Student: The target is a LysR family transcriptional regulator from Marinomonas, possibly just one domain of it: MLNNQHLNTFNTLVECKSFTLAAKELNLTQPAVTQHIQKLERELERLLVVRQGKSIEMTPEGEQLYGYIQKVMKEYRLFRKSWDELPSNDGRVDAA

The starting nanobody, numbered sequentially along its chain, is: EVQLVESGGGLVQAGGSLRLSCVASGIGSSLKAMAWYRQPPGNERDWVATIVRSGTNYADSVKGRFTVSRDNAKNTLYLQMNSLEPEDTATYYCWDIRQFIWGQGTLVTVSS

A model of the two together, with the target as the first chain:
Amino acid sequence: MLNNQHLNTFNTLVECKSFTLAAKELNLTQPAVTQHIQKLERELERLLVVRQGKSIEMTPEGEQLYGYIQKVMKEYRLFRKSWDELPSNDGRVDAA
Amino acid sequence: EVQLVESGGGLVQAGGSLRLSCVASGIGSSLKAMAWYRQPPGNERDWVATIVRSGTNYADSVKGRFTVSRDNAKNTLYLQMNSLEPEDTATYYCWDIRQFIWGQGTLVTVSS
Repeated sequence: MLNNQHLNTFNTLVECKSFTLAAKELNLTQPAVTQHIQKLERELERLLVVRQGKSIEMTPEGEQLYGYIQKVMKEYRLFRKSWDELPSNDGRVDAA
Repeated sequence: EVQLVESGGGLVQAGGSLRLSCVASGIGSSLKAMAWYRQPPGNERDWVATIVRSGTNYADSVKGRFTVSRDNAKNTLYLQMNSLEPEDTATYYCWDIRQFIWGQGTLVTVSS
């Protein structure tokens, strides 16, 4: 399963369109942002972003990952809504 | 649950201006990390602008013409659009980067 911190870094980078802005937003150094992206790229065996000076662009594979993240987060929101509608289990202890 | 509602779209002549609003509501709503996207008719959504704590960034196609801002007291994100061109015709969406929530969109049509 892909690392959530690395996915968050990727999402922030592609939304900011800037390594500098993303690093500051995440409270990371630019090398740390780069390292997170490289770890994702190694795990997925594909390049995700291309640097053009200070700007970035996603590769087609990066666009696929971005779409995957949005789908996962949509499903998570649906799960959380269903979960939050469950009766509270606070303070209950089952008989042994 | 946070909800985003855009408004301010409409028909405008080329060279004109519009100001779009995106009102956030719901428990935990915040405008700390937001973006504007647009979807031209028959095309995919294109990034327009991002506003985060550390600054703003704009697509080259709108730089110098569009300005993103926010009013935390009103929990509202704005997009000021000046010198509009027919190519700016699209449905404009606000996007909460942290919560992965889209607004419903507001249509902007720029006539030549």

Tutor: All the structures and binding effects we discuss are predicted, not measured.

Student: The first round is A35→V/N57→D/I101→K. In the binder, A35 grazes target E15, N57 hydrogen-bonds to the target's C16 backbone, and I101 rests on target R77. Is the variant stronger or weaker?

Tutor: Much weaker, by prediction, with no reliable pose. Lysine beside the target's arginine could be repulsive, but the three mutations can't be separated.

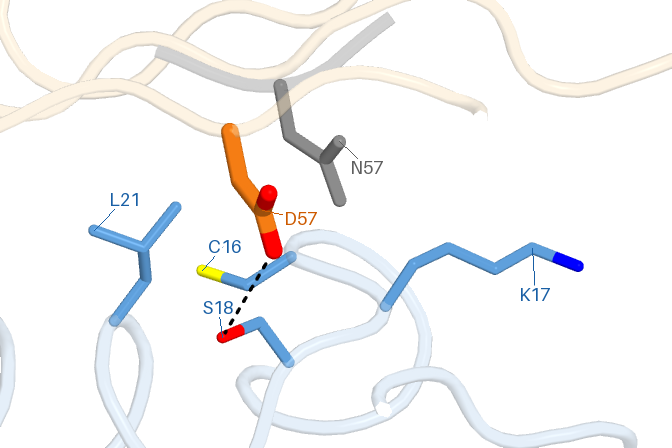
N57→D near target C16, K17 and S18, with the old side chain gray, the new one orange and target residues blue. Only one of the repeated predictions is pictured each time, with dashes for its possible hydrogen bonds; the description keeps to bonds found in a majority of the models.

Student: The starting design stays as the template, our best so far. Its CDR2 residue G55 just brushes target L21. If it acquires G55→Y, which way does binding move?

Tutor: Sharply downward, the prediction says, and no dependable pose emerges. A large ring may not suit this part of the loop.

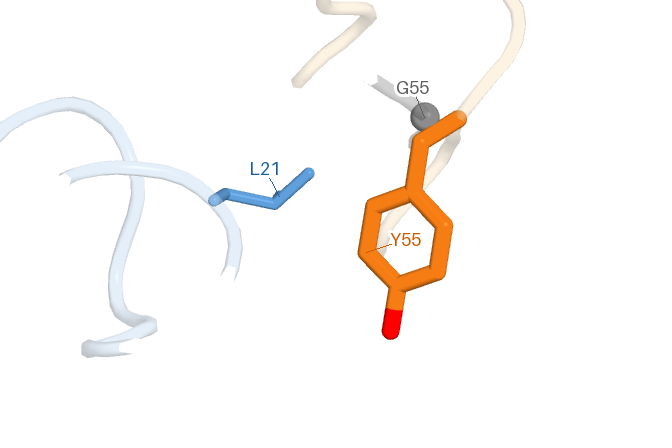
G55→Y beside target L21.

Student: Does A35→R/S54→D/I101→K leave binding unchanged? Besides the contacts of A35 and I101, this involves S54 in CDR2, which hydrogen-bonds to the target's L21 backbone and lies against its K24.

Tutor: No, predicted binding drops steeply, and the pose is uncertain. I101→K is shared with round one, which makes it a suspect, though it never appears alone.

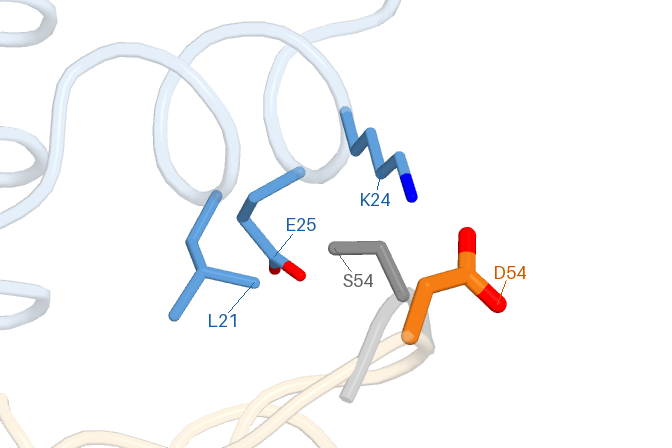
S54→D near target L21, K24 and E25.

Student: F100 in CDR3 nestles against target N11, I69 and M73, and its backbone hydrogen-bonds to target R77. Does F100→G favour binding or disfavour it?

Tutor: It strongly disfavours it in the prediction, leaving no trustworthy pose. Glycine removes the ring and loosens the backbone, so F100 probably anchors the loop on that largely hydrophobic patch.

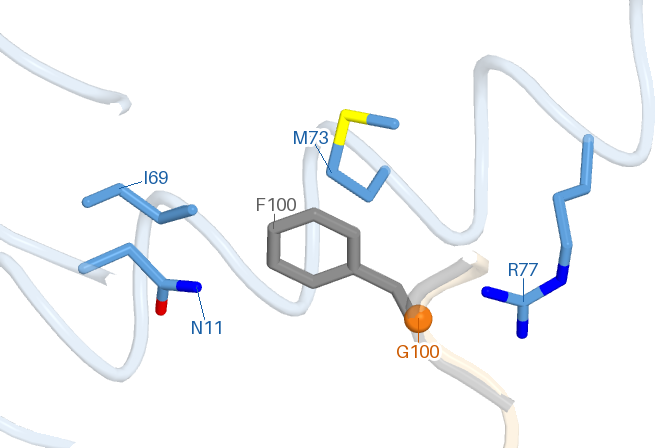
F100→G laid onto the template's pose, with target N11, I69, M73 and R77.

Student: Next is A33→H/S54→M/R98→T. A33 in CDR1 grazes target E25, S54 meets target L21 and K24, and R98 in CDR3 forms a salt bridge with that E25. Stronger or weaker than the template?

Tutor: Predicted weaker. H33 hydrogen-bonds to target E15 and E25, and M54 contacts target K24 and E25, but T98 only skims target R77. Binder Y37 and W95 lose their hydrogen bonds to target E15, and F100 leaves target N11. The new contacts apparently don't repay those losses and the missing salt bridge.

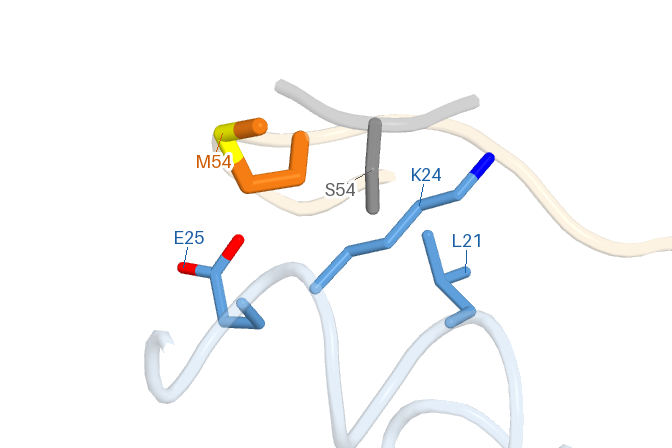
S54→M near target L21, K24 and E25.

Student: Suppose the template takes F100→Y, at the ring lying on target N11, I69 and M73. Where does binding go?

Tutor: Downward, by prediction. Tyrosine keeps those contacts and adds a hydrogen bond to target N11, so the contacts don't explain it. Perhaps partly burying a hydroxyl costs more than the bond returns.

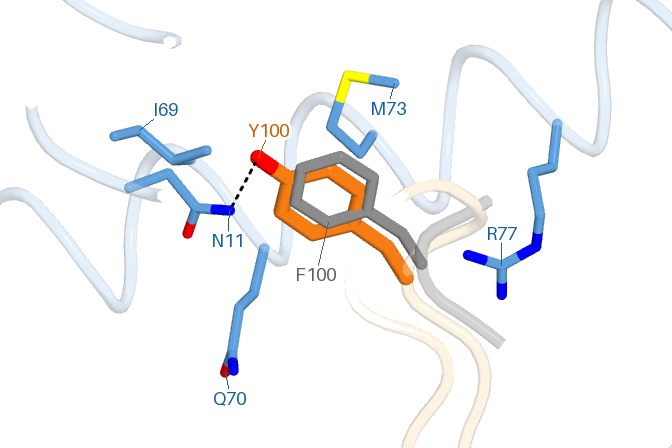
F100→Y among target N11, I69, M73 and R77.

Student: V52 sits against target C16, L21 and E25, R53 hydrogen-bonds with that E25, and W95 bonds to target E15 and leans on target Q70. Does V52→K/R53→K/W95→N leave binding unchanged?

Tutor: No, computed binding falls a long way, with no reliable pose. Lysine may fit poorly into valine's compact, partly hydrophobic site, though the other mutations could contribute.

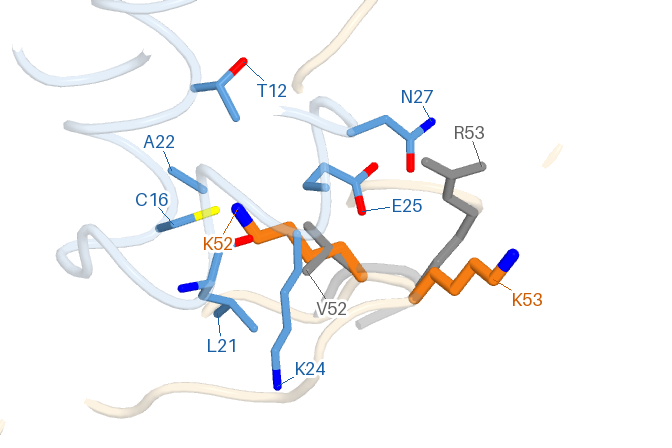
V52→K/R53→K laid onto the template's pose, near target C16, L21, K24 and E25.

Student: Does G55→A/T56→L/F100→D help or hurt? G55 and T56 only brush target L21, while F100 covers target I69 and M73.

Tutor: It is predicted to hurt badly, and no convincing pose appears. A charged aspartate on that hydrophobic patch is a plausible cause, but it isn't isolated.

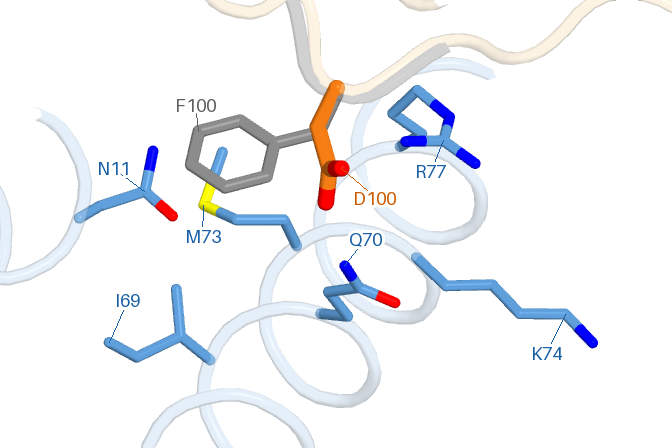
F100→D laid onto the template's pose, with target N11, I69, M73 and R77.

Student: And F100→R, replacing the same ring on target N11, I69 and M73: a stronger binder or a weaker one?

Tutor: A far weaker one in the prediction. The pose shifts, and R100 lies against target Y66 and Q70 instead. Binder S54 gains a hydrogen bond to target E25, but Y37 and T50 lose theirs to target E15. The patch seems to prefer a nonpolar ring.

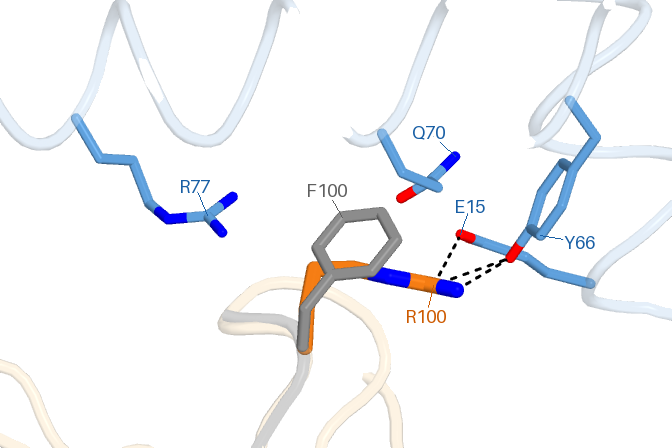
F100→R, with the old binder laid onto the new pose, near target E15, Y66, Q70 and R77.

Student: S54 bonds to the target's L21 backbone and touches its K24. With S54→G, which way would binding move?

Tutor: Upward, by prediction, so this becomes the template. G54 loses the hydrogen bond and only grazes those two residues, so contacts don't explain the gain. Glycine may let the CDR2 turn adopt a less strained shape.

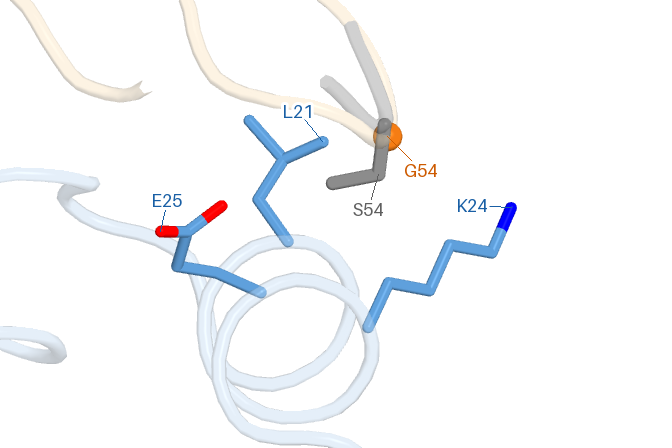
S54→G beside target L21, K24 and E25.

Student: Does S29→A/A33→S/G55→E leave binding unchanged? S29 has no lasting target contact, A33 grazes target E25, and G55 grazes target L21.

Tutor: No, predicted binding goes down sharply. S33 hydrogen-bonds to target E25 and E55 forms a salt bridge with target K24. However, binder V52 leaves target C16 and L21, and R53 loses a backbone bond to target E25. Disturbed CDR2 packing may outweigh the gains.

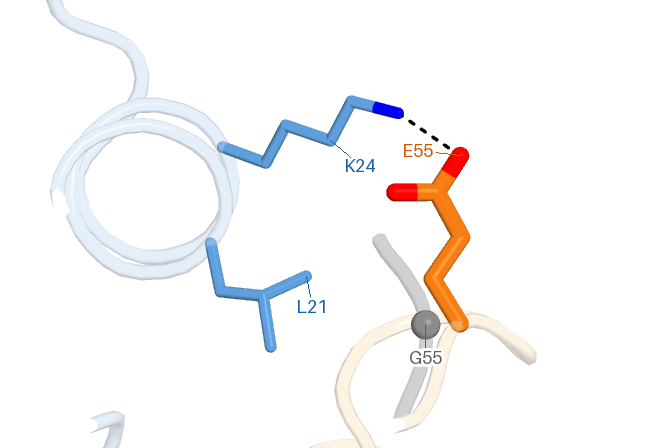
G55→E near target L21 and K24.

Student: Now L31→V/A33→S/I97→F. L31 has no steady partner, A33 skims target E25, and I97 in CDR3 rests on target E15. Favourable or unfavourable?

Tutor: Predicted favourable, and all three are carried forward. V31 still has no steady contact, while S33 hydrogen-bonds to target E25. F97 rests on target E15, its backbone bonding to target N11. Binder E1 gains a salt bridge with target K81, and R53 loses a bond to the target's E25 backbone. A small donor beside one glutamate and a broad ring over the other may both help.

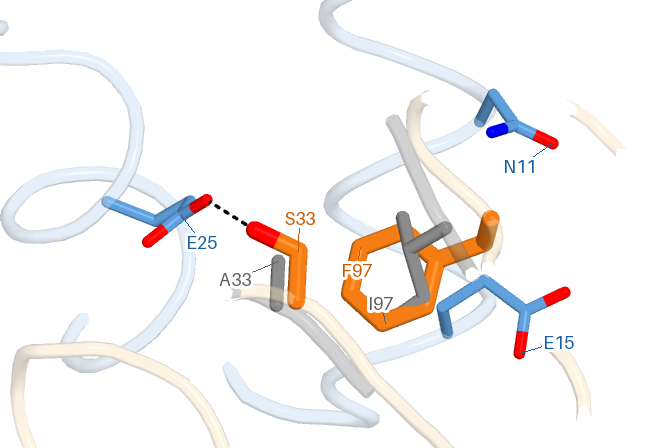
I97→F/A33→S with target N11, E15 and E25.

Student: In this template, R53 hydrogen-bonds to target K24, E25 and N27, and F97 contacts target N11 and E15. R98 bonds to target N8 and T12 and pairs with target E25. Is R53→L/F97→W/R98→Y stronger or weaker?

Tutor: Much weaker, by prediction, without a dependable pose. Losing both arginines removes hydrogen-bond donors and positive charge near the target's glutamates, and tryptophan may be too bulky. Any of these could matter.

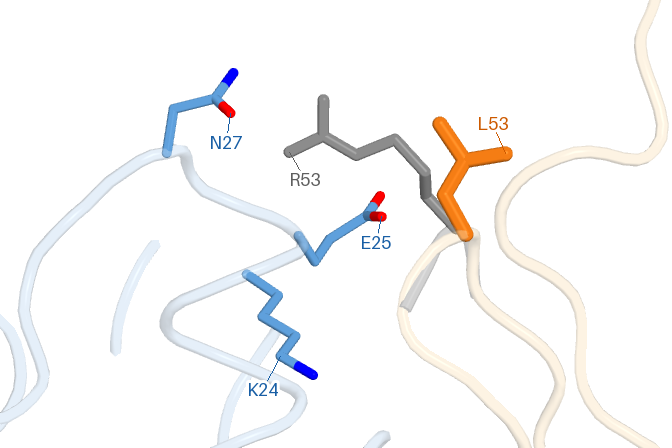
R53→L laid onto the template's pose, near target K24, E25 and N27.

Student: What if the template acquires S30→N/G55→E/W95→S? S30 makes no steady contact, G55 brushes target L21, and W95 touches target E15 and Q70.

Tutor: Predicted binding rises, giving a new template. Neither N30 nor S95 holds a steady contact, but E55 lies on target L21 and forms a salt bridge with target K24. Binder W47 gains a bond to the target's E15 backbone, and T50 reaches target C16. Binder V52 trades that C16 for target K24, while R53 and F97 each lose a backbone bond. G55→E also appears in round eleven's loss, so its value may depend on its surroundings, perhaps including the room left by W95.

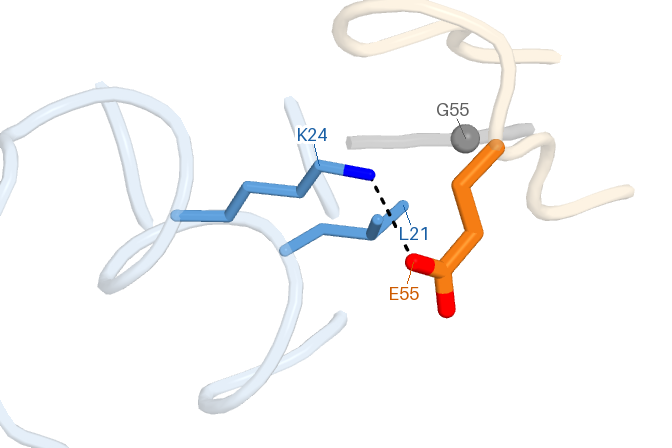
G55→E against target L21 and K24.

Student: S33 bonds to target E25, E55 pairs with target K24, and F97 covers target E15 and E25. Does S33→A/E55→G/F97→I leave binding unchanged?

Tutor: No, it is predicted to go down, so the template stays. A33 and G55 merely graze the target, and I97 touches only target E15. Binder R98 regains its salt bridge with target E25, apparently without compensating. The three replaced residues seem useful as a group.

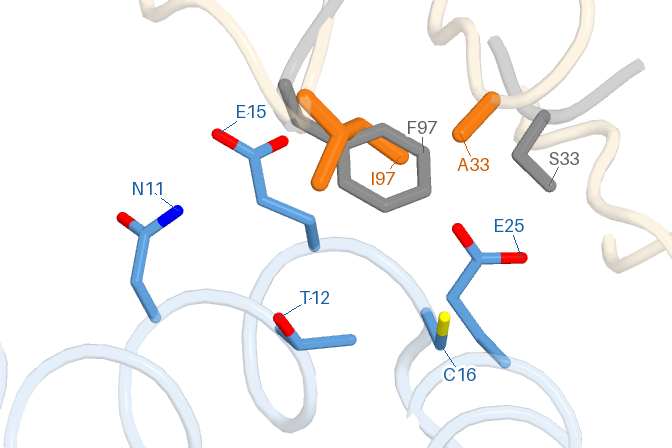
F97→I/S33→A near target N11, E15 and E25.

Student: V52 lies against target L21, K24 and E25, R98 against that E25, and I101 against target R77. Does V52→I/R98→K/I101→D favour binding?

Tutor: It heavily disfavours it in the prediction, and no reliable pose remains. Even conservative swaps might upset close packing, and aspartate removes a nonpolar contact, but the cause is unresolved.

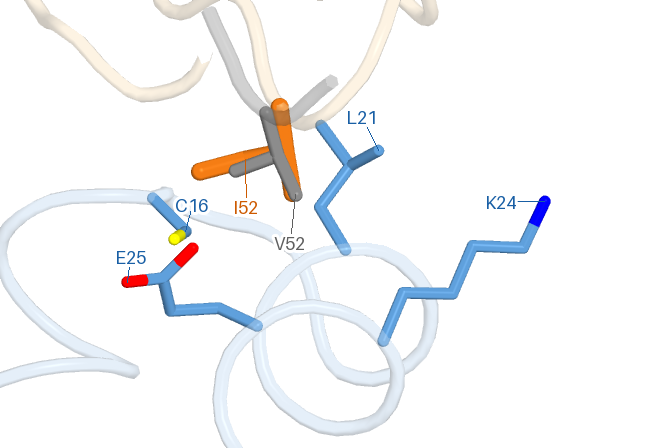
V52→I near target C16, L21, K24 and E25.

Student: Which design is best overall?

Tutor: Round fourteen's, carrying S30→N/L31→V/A33→S/S54→G/G55→E/W95→S/I97→F. It is predicted to bind far better than the start, with a confidently modelled interface: EVQLVESGGGLVQAGGSLRLSCVASGIGSNVKSMAWYRQPPGNERDWVATIVRGETNYADSVKGRFTVSRDNAKNTLYLQMNSLEPEDTATYYCSDFRQFIWGQGTLVTVSS

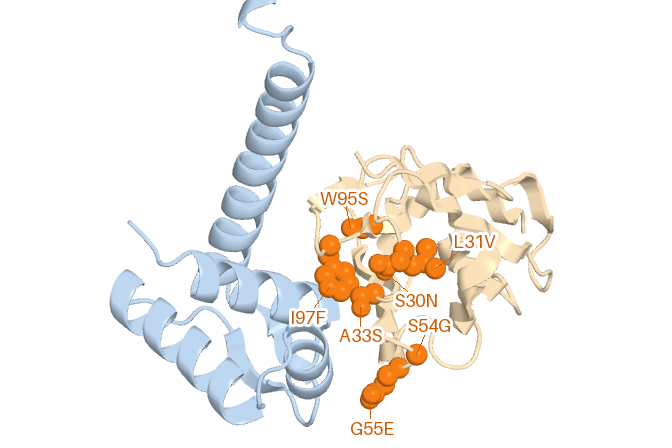
The final complex, with the target pale blue, the binder pale orange and side chains that differ from the start as orange spheres.

Student: So what does this target want from a binder?

Tutor: The predictions most clearly favour phenylalanine at binder position 100, on target N11, I69 and M73, and glycine over serine at 54. They also favour designs that surround the target's E15 and E25. In the binder, Y37, W47 and T50 hydrogen-bond to the first, S33 to the second, and F97 covers both.

Along target L21 and K24, the favoured binder has a compact V52, a hydrogen-bonding R53 and, in the right context, an acidic E55. It keeps N57 bonded to the target's C16 and K17 backbone, R98 on target E25 and I101 on target R77, though these are never varied alone.

The predictions argue against glycine, charge or even an added hydroxyl at binder position 100, against tyrosine at 55 and, more tentatively, against charge at 101. An extra hydrogen bond or salt bridge is not enough by itself to raise predicted binding.